# Shaping a minibinder for a DUF3261 protein

The binder covers a stretch of beta strands and neighbouring loops on a bacterial DUF3261 domain-containing protein. It is a minibinder of 67 residues with two helices. Every structure and binding effect described here, however believable, comes from computation and has not been measured.

Target sequence: MTIRSLFVLLIFLLGGCSSQPAPTAYLDKGTVMALPAPVLATPFYRQQLLTATVGEGAHQLMTVLEADGSQLTLVGLTPTGIRLFRVRYDQQGIATQQLSPLLATGMPPVTQVLADVMLCYWPLASWQPQLPPGWTLRDQGLTRRLRSPDGALVTEIGYQDKGGVREPVSLQQHVFHYRLQLETLSQ

Starting binder: DDEEDNDNTEGLTPAEKFDKRLRKLERLSKRAYRKYLRDLAAGAGSPKELAEEFMRNMRKAFRDSRQ

Folding the sequences together gives this model.
């Protein structure tokens, strides 16, 4: 690589920061899906404890999620109150900020956390345009299921009815082999 | 940084209200964590019992940060 080629590469990298890509999440090892718009019809606020089980390991993440008619903000914290990350997602794109070096390699990508939370809370109508060909997302009672084109169950979300409003309490991911338990601490 | 501000949110944007609540959550969470560390150092219970109490206090801190 010549000095001129390295210099051109550096300039290209600096000039490429003018826009942010659409946020995406993996549905399986070979399939990526764009997230729906970061808007809900009714202002939305949740403080939650997420417990992720992967194999024999368990990890806890406190989350604060706010969404309105134009944007969302998701903050992740340790149970000890240390801010780990902040996500802002609006019409101009997604911005993710690491707030602590404690955001360890054992944590899932922040966009994957956001995707799971949005999958729990966003209406089916918001998701339908984002689904790749042959993928389905359907509600049946207090369960939401995401299936691949061959009919395999990829994600299953369990809900509880709390005063006429359903709240997610579990998410089972069958491809990446993890389970989330969700406890809403305040709304 | 730990003085409680006026809880009046009149005139604040949604983003400013969110940040104010987040700061309160952080203050209350750190307070709960400091209590846990003091109790652990004092041998006020088993590590398991103290961790469970900490988690209860953290859940309370989350609820209280909304008020």
């Amino acid at each position: 690589m010549t000095i001129r080629s390295l210099f051109v590469l550096l300039i290209f990298l600096l000039g490429g920061c003018s826009s942010q890509p659409a946020p995406t999440a993996y549905l399986d090892k070979g399939t990526v899906m764009a997230l729906p718009a970061p808007v809900l019809a009714t202002p939305f606020y949740r403080q939650q404890l997420l417990t992720a089980t992967v194999g024999e390991g368990a990890h806890q993440l406190m989350t604060v999620l706010e969404a309105d008619g134009s944007q969302l903000t998701l903050v992740g914290l340790t149970p000890t109150g240390i801010r780990l990350f902040r996500v802002r997602y609006d019409q101009q794109g997604i911005a993710t900020q690491q707030l602590s070096p404690l955001l360890a390699t054992g944590m899932p990508p922040v966009t994957q956390v956001l995707a799971d939370v949005m999958l729990c809370y966003w209406p089916l109508a918001s998701w339908q345009p984002q689904l790749p060909p042959g993928w389905t997302l359907r509600d049946q009672g207090l369960t939401r299921r995401l299936r691949s084109p061959d009919g395999a169950l990829v994600t299953e979300i369990g809900y509880q009815d709390k005063g006429g409003v359903r709240e997610p309490v579990s998410l089972q991911q069958h491809v990446f082999h993890y389970r989330l338990q969700l406890e809403t601490l305040s709304q | 940084d730990d003085e409680e501000d006026n809880d009046n949110t009149e005139g604040l944007t949604p983003a400013e209200k969110f940040d104010k609540r987040l700061r309160k959550l952080e203050r209350l969470s750190k307070r709960a964590y400091r209590k846990y560390l003091r109790d652990l150092a004092a041998g006020a219970g088993s590590p398991k019992e103290l961790a469970e109490e900490f988690m209860r206090n953290m859940r309370k801190a989350f609820r209280d940060s909304r008020q």

Each round makes one or two replacements in the best design so far and is compared with it. Replacements are always in the binder, and they carry forward only where stated.

## The two binder helices

Round 1. What do L22E and E26Q do in helix 1? The starting design has no reliable placement on the target, so the old residues' contacts are unknown.

Result: The variant ranks worse and also lacks a reliable placement. It adds a negative charge at one position and removes one at the other, but there are no contacts to explain the loss.

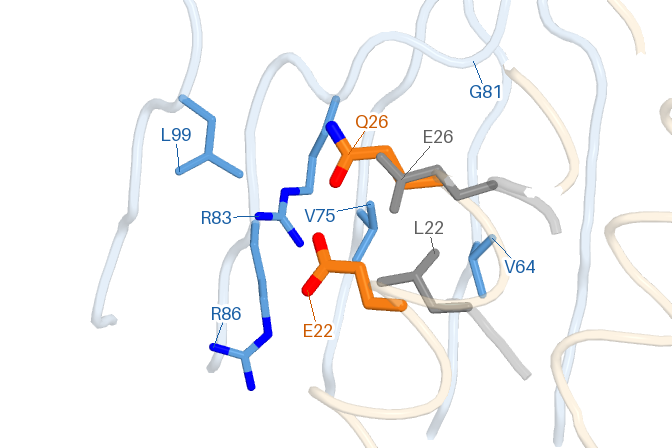
L22E and E26Q near target V75, R83 and R86, with old side chains gray, new ones orange and target residues blue. Here and below, any dashes link polar atoms that lie close in one sampled model; the text follows the consensus of the predictions, so the two can differ.

Round 2. What if K30M in helix 1 and R66L in helix 2 exchange positive charges for nonpolar side chains? Neither old residue has a known partner.

Result: This is a predicted loss. The binder's position remains uncertain, and the two effects cannot be separated.

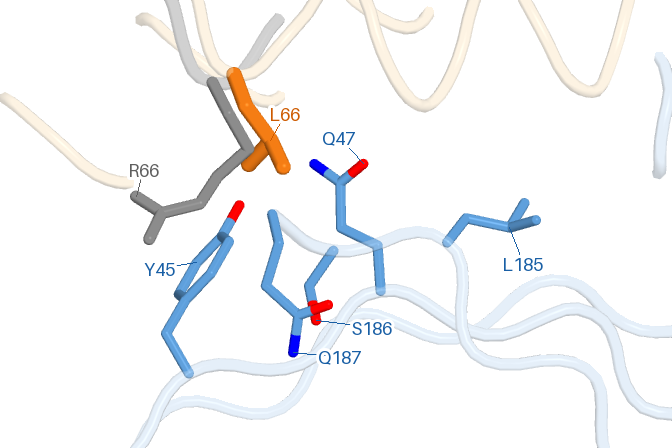
R66L beside target Y45, S186 and Q187.

Round 3. How does F62L fare? It swaps an aromatic ring in helix 2, whose contacts are unknown, for a smaller, branched side chain.

Result: The design ranks far better, and F62L carries forward. The binder now has a well-defined placement, with L62 nestled among target Q47, L49, M62 and L185 and making a backbone hydrogen bond to Q47. Leucine probably fits this patch in a way that the larger, rigid ring cannot.

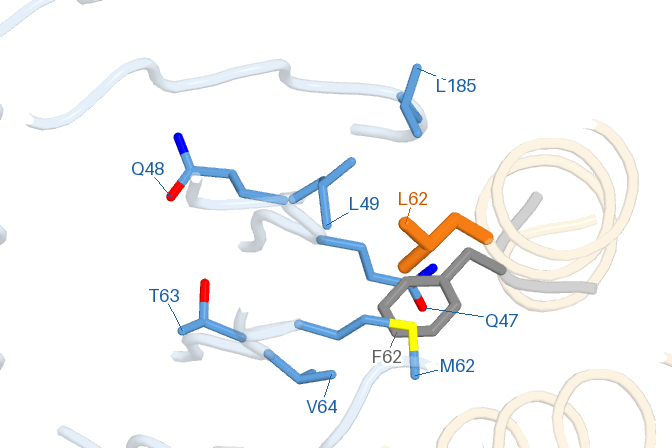
F62L among target Q47, L49, M62 and L185.

## The target loop and the end of helix 2

Round 4. What comes of K30R, which keeps the positive charge? Binder K30 rests against G81 in a target loop.

Result: The replacement is predicted to be harmless, with little change in rank. R30 only grazes target T80, suggesting that its broader charged group finds nothing extra to hold.

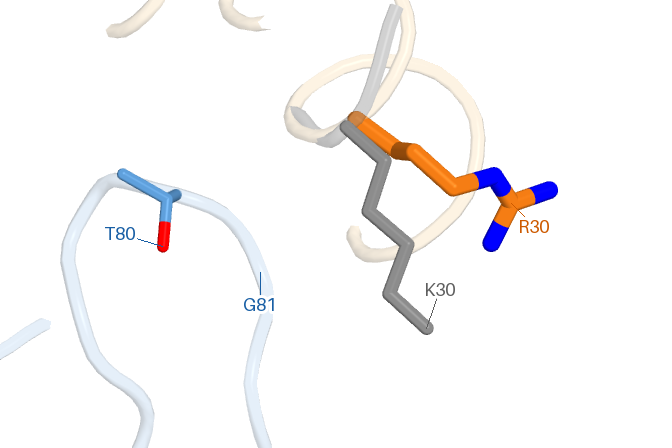
K30R next to target T80 and G81.

Round 5. What happens when K30T and Y33V shorten two side chains in helix 1? K30 touches target G81, and Y33 lies against target T80.

Result: A large predicted loss follows, and the binder can no longer be placed reliably. Threonine and valine both favor helices only weakly, which might matter in combination, but the modest old contacts do not explain so large a drop.

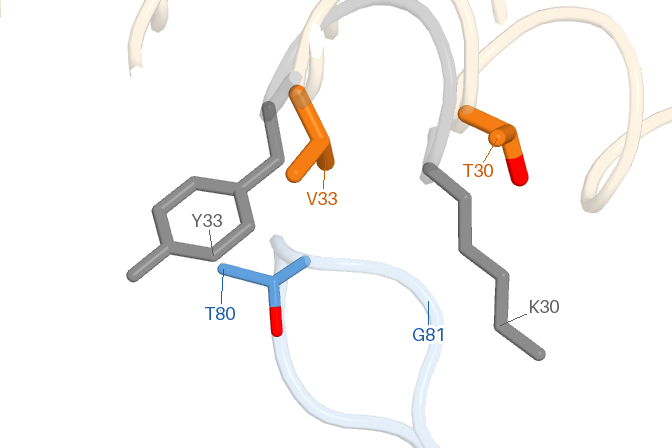
K30T and Y33V overlaid on the earlier complex, near target T80 and G81.

Round 6. How does the end of helix 2 respond to S65Y and R66E? S65 hydrogen-bonds to target Q47. R66 lies along target Y45, S186 and Q187 and hydrogen-bonds to the Q187 backbone.

Result: The pair is predicted to be very damaging, leaving no dependable binding arrangement. Tyrosine may be too large for the serine's place, and glutamate cannot donate arginine's hydrogen bond. Either could be responsible.

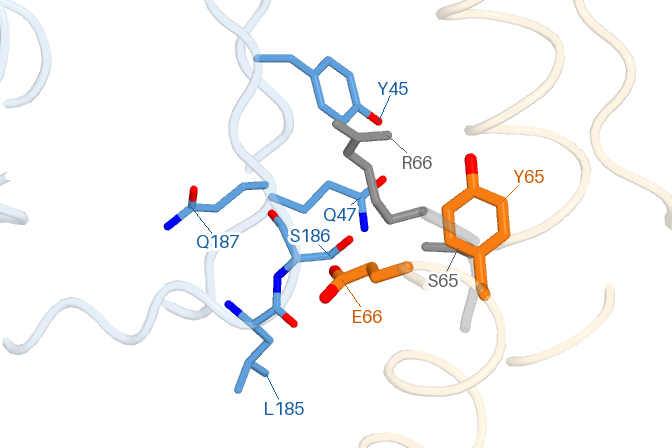
S65Y and R66E overlaid on the earlier complex, near target Y45, Q47, S186 and Q187.

Round 7. What is the effect of E26D with F54W? In helix 1, E26 forms a salt bridge with target R83, while F54 in helix 2 covers target P79 and T80.

Result: The variant ranks far worse, and its contacts are unresolved. Although each replacement keeps its chemical class, the shorter aspartate may reach R83 poorly, or tryptophan may crowd the loop.

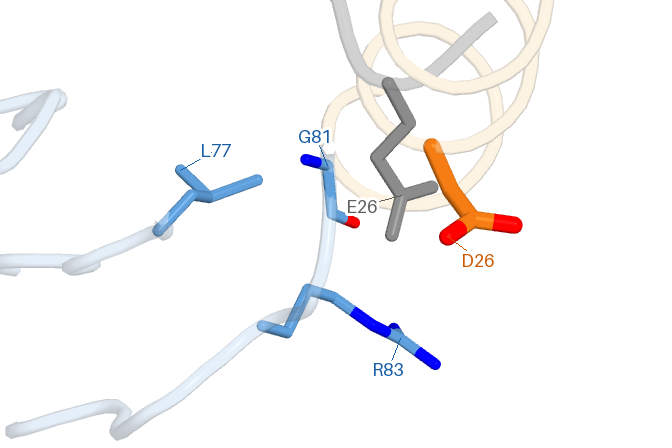
E26D beside target L77, G81 and R83.

## The face of the strands

Round 8. What do F18Y and R63L bring? F18 in helix 1 sits among target Y45, V64, E66, T73 and V75, and R63 in helix 2 leans on target L185.

Result: This is expected to be a much weaker binder, with no clear position on the target. Burying tyrosine's hydroxyl could be costly, though R63L may also contribute.

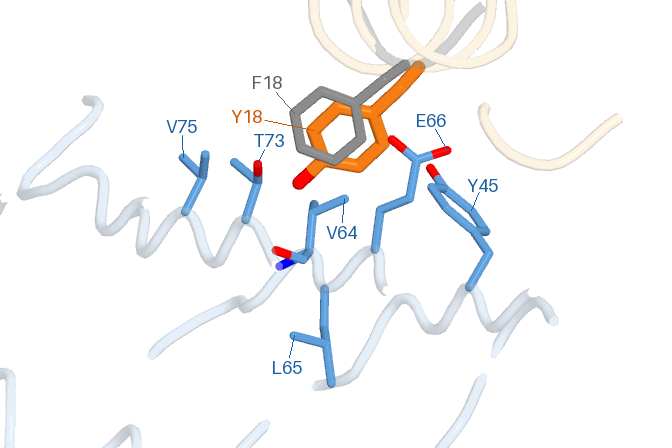
F18Y overlaid on the earlier complex, among target Y45, V64, E66, T73 and V75.

Round 9. What about F18W alone? It enlarges the ring that meets target Y45, V64, E66, T73 and V75.

Result: Tryptophan is predicted to be very harmful, and no trustworthy complex emerges. This single replacement suggests that the site needs something close to phenylalanine's size and shape, and that being aromatic is not enough.

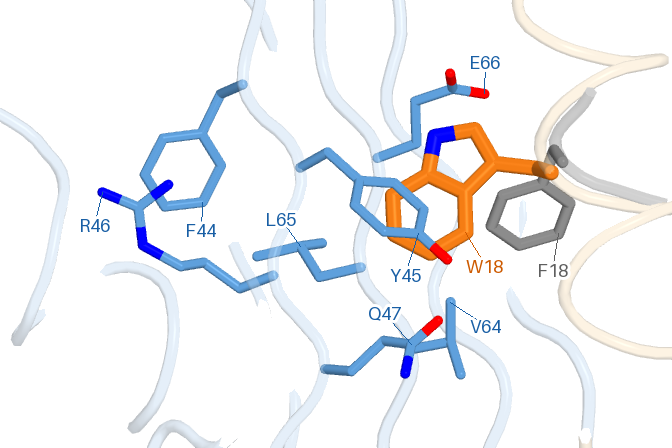
F18W overlaid on the earlier complex, near target Y45, V64 and E66.

Round 10. What follows when A51Y and M58F add rings to helix 2? A51 has no consistent target contact, while M58 touches target L49, M62 and P79.

Result: The pair gives a predicted gain, and both replacements carry forward. Y51 hydrogen-bonds to target Q60, and F58 presses against target M62 and L185. Elsewhere, binder R21 gains a hydrogen bond to target S186, while binder L62 loses contact with target L49 and M62. Tyrosine's longer reach may usefully extend the interface, but neither replacement can take the credit alone.

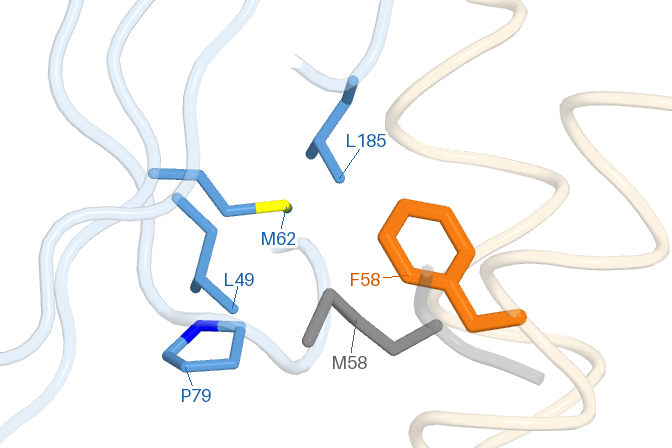
M58F among target L49, M62, P79 and L185.

## Salt bridges and hydrogen bonds

Round 11. How do E26N and R59L fare together? E26 touches target G81 and pairs with target R83, while R59 in helix 2 forms a salt bridge with target E183.

Result: The design ranks far worse and loses its defined placement. Neither new side chain is charged, so the loss of both salt bridges is a likely cause.

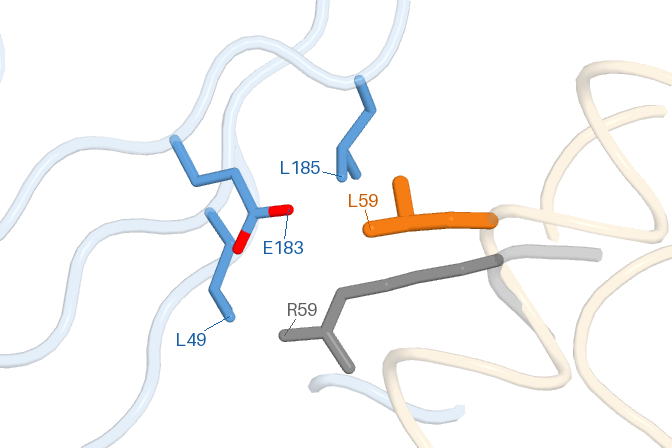
R59L near target L49, E183 and L185.

Round 12. What do R21L and L25Y change in helix 1? R21 rests on target Y45 and hydrogen-bonds to target S186 and the Q187 backbone. L25 contacts target Q47 and M62.

Result: The predicted loss is large, and the new contacts cannot be established. Leucine's side chain cannot make arginine's hydrogen bonds, and tyrosine may overfill the space at position 25.

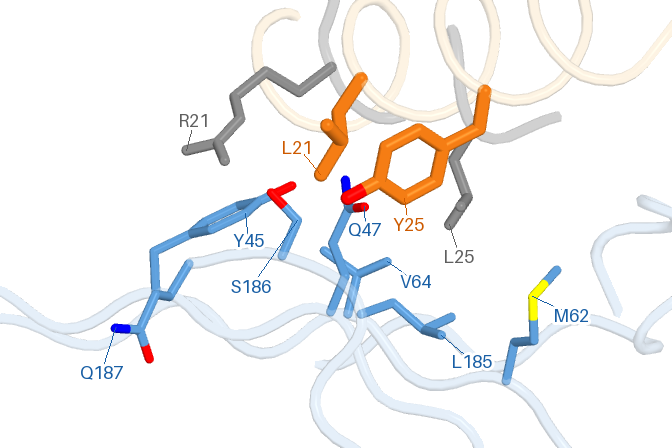
R21L and L25Y overlaid on the earlier complex, near target Y45, Q47, M62 and S186.

Round 13. What if E26L alone makes position 26 nonpolar? The glutamate lies against target G81 and forms its salt bridge with target R83.

Result: A much weaker binder is expected. L26 does fit against target L77, G81 and R83, but the salt bridge is gone, as are contacts elsewhere, including the hydrogen bond from binder R21 to target S186. Nonpolar packing apparently cannot substitute for the charge pair.

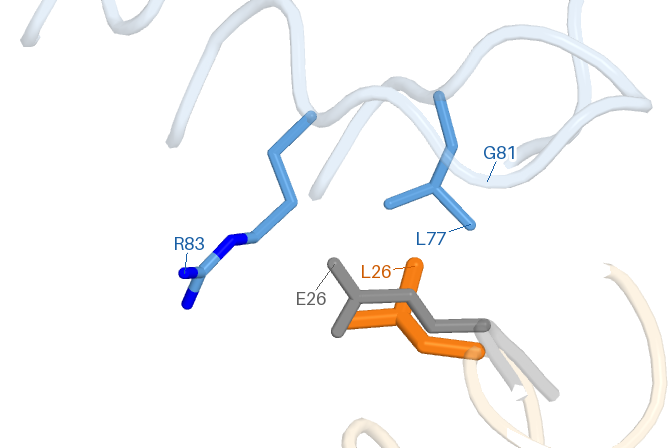
E26L beside target L77, G81 and R83.

Round 14. What happens when S29A removes a hydroxyl from helix 1 and F54Y adds one to helix 2? S29 hydrogen-bonds to the target backbone at P79 and G81, and F54 touches target T80.

Result: Together they rank worse. A29 contacts target T80 and Y54 hydrogen-bonds to the target P79 backbone, while binder R21, K30 and F58 lose contacts. The new bond may not repay the loss of serine's bonds, although the two effects are not separated.

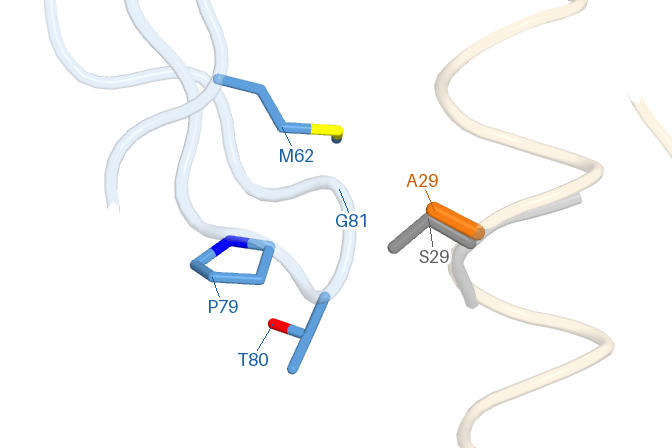
S29A near target M62, P79, T80 and G81.

Round 15. How does R59N fare on its own? Binder R59 lies against target E183 and pairs with its charge.

Result: Asparagine is predicted to be highly damaging, and the binder's position becomes uncertain. Like the leucine tried earlier, it is shorter and neutral, which suggests that this position needs arginine's reach and charge.

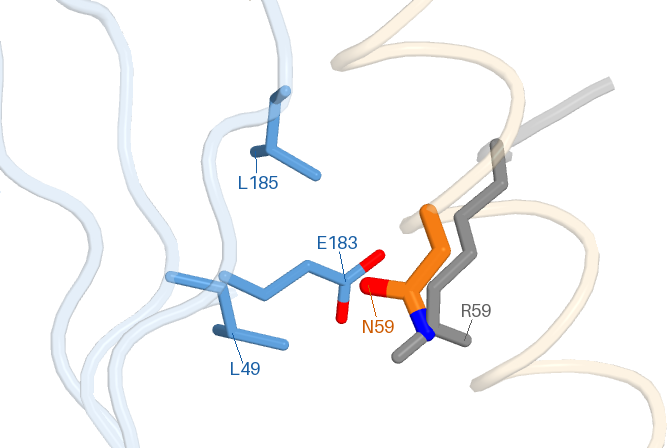
R59N overlaid on the earlier complex, near target L49, E183 and L185.

## Around target P79, T80 and G81

Round 16. What comes of trading two rings for small side chains with Y33A and F58V? Y33 touches target T80, and F58 meets target M62 and L185.

Result: The pair is predicted to be advantageous, and both replacements carry forward. A33 still touches target T80, and V58 sits against target M62 and P79. Binder M55 gains contact with target Q60, and binder R59 with target L49 and L185, although helix 1 gives up some contacts. Less bulk may let helix 2 settle more closely, but each replacement's share is unknown.

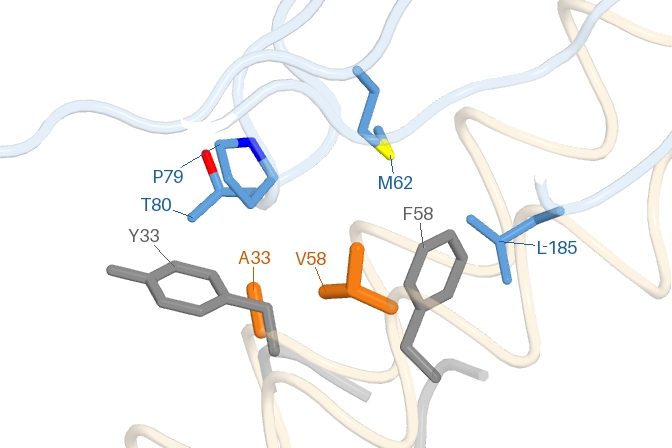
Y33A and F58V near target M62, P79, T80 and L185.

Round 17. What does S29V do? In the best design so far, S29 only brushes target M62, P79, T80 and G81.

Result: Valine brings a predicted loss. It contacts target M62, but binder L62 parts from target Q48, and binder R66 from target Y45. A small polar side chain may suit the space beside the loop backbone better than a nonpolar one, which would also fit the result with S29A.

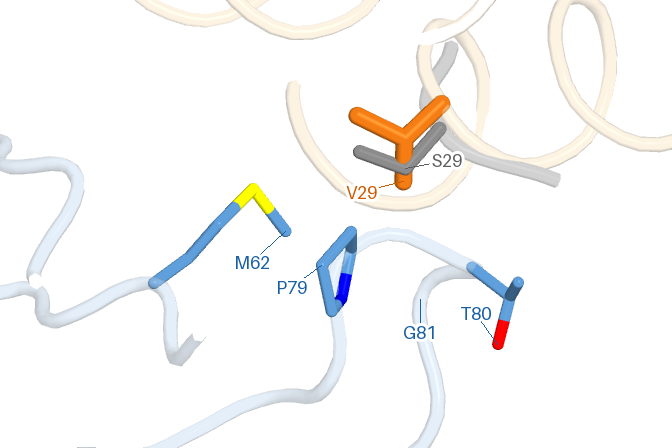
S29V beside target M62, P79, T80 and G81.

Round 18. What is the effect of K30I? It puts a branched, nonpolar side chain in place of the lysine resting on target G81.

Result: Isoleucine is predicted to be tolerated, ranking about the same, and K30 is retained. I30 makes only glancing contact with target T80 and G81. Together with K30R, this suggests that the position contributes little.

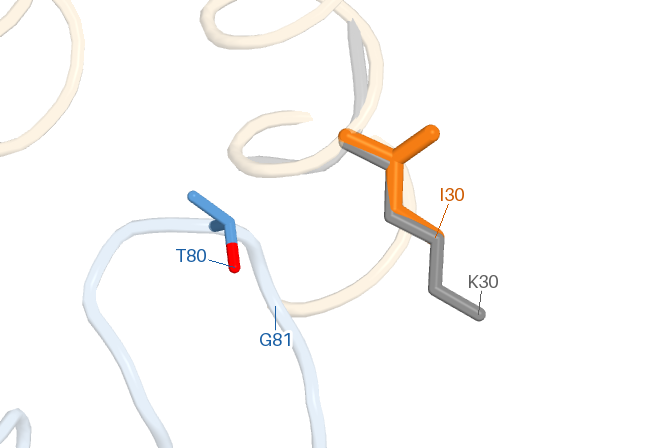
K30I next to target T80 and G81.

## The whole interface

The best design overall comes from round 16. It differs from the start by Y33A, A51Y, M58V and F62L, ranks far better, and has a confidently predicted interface.

Final binder: DDEEDNDNTEGLTPAEKFDKRLRKLERLSKRAARKYLRDLAAGAGSPKELYEEFMRNVRKALRDSRQ

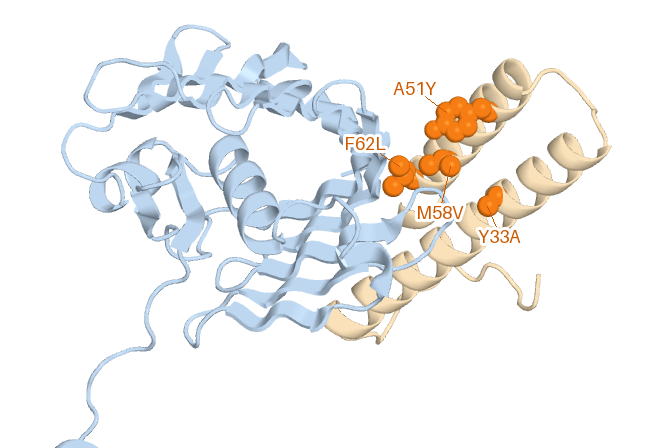
The final complex, with the target pale blue, the binder pale orange and side chains that differ from the start as orange spheres.

The predictions favor nonpolar side chains of well-matched size over the target's strands. The clearest cases are leucine at binder position 62, against target Q47, L49, M62 and L185, and phenylalanine at 18, against target Y45, V64 and V75. Binder L22, L25, F54, M55 and V58 complete this face. Small residues at 33 and 58 are favored as a pair, and tyrosine at 51 reaches target Q60, though its benefit is not isolated.

Around that face, the predictions favor glutamate at 26 for target R83 and arginine at 59 for target E183, with serine at 29 beside the loop. Binder D19 also pairs with target R86 but is untested. Binder R21, R63, S65 and R66 are reasonable to keep, on the weaker evidence of paired replacements, while position 30 accepts lysine, arginine or isoleucine. The changes predicted to be most worth avoiding are phenylalanine at 62, a larger ring at 18, valine at 29 and loss of the charge at 26 or 59.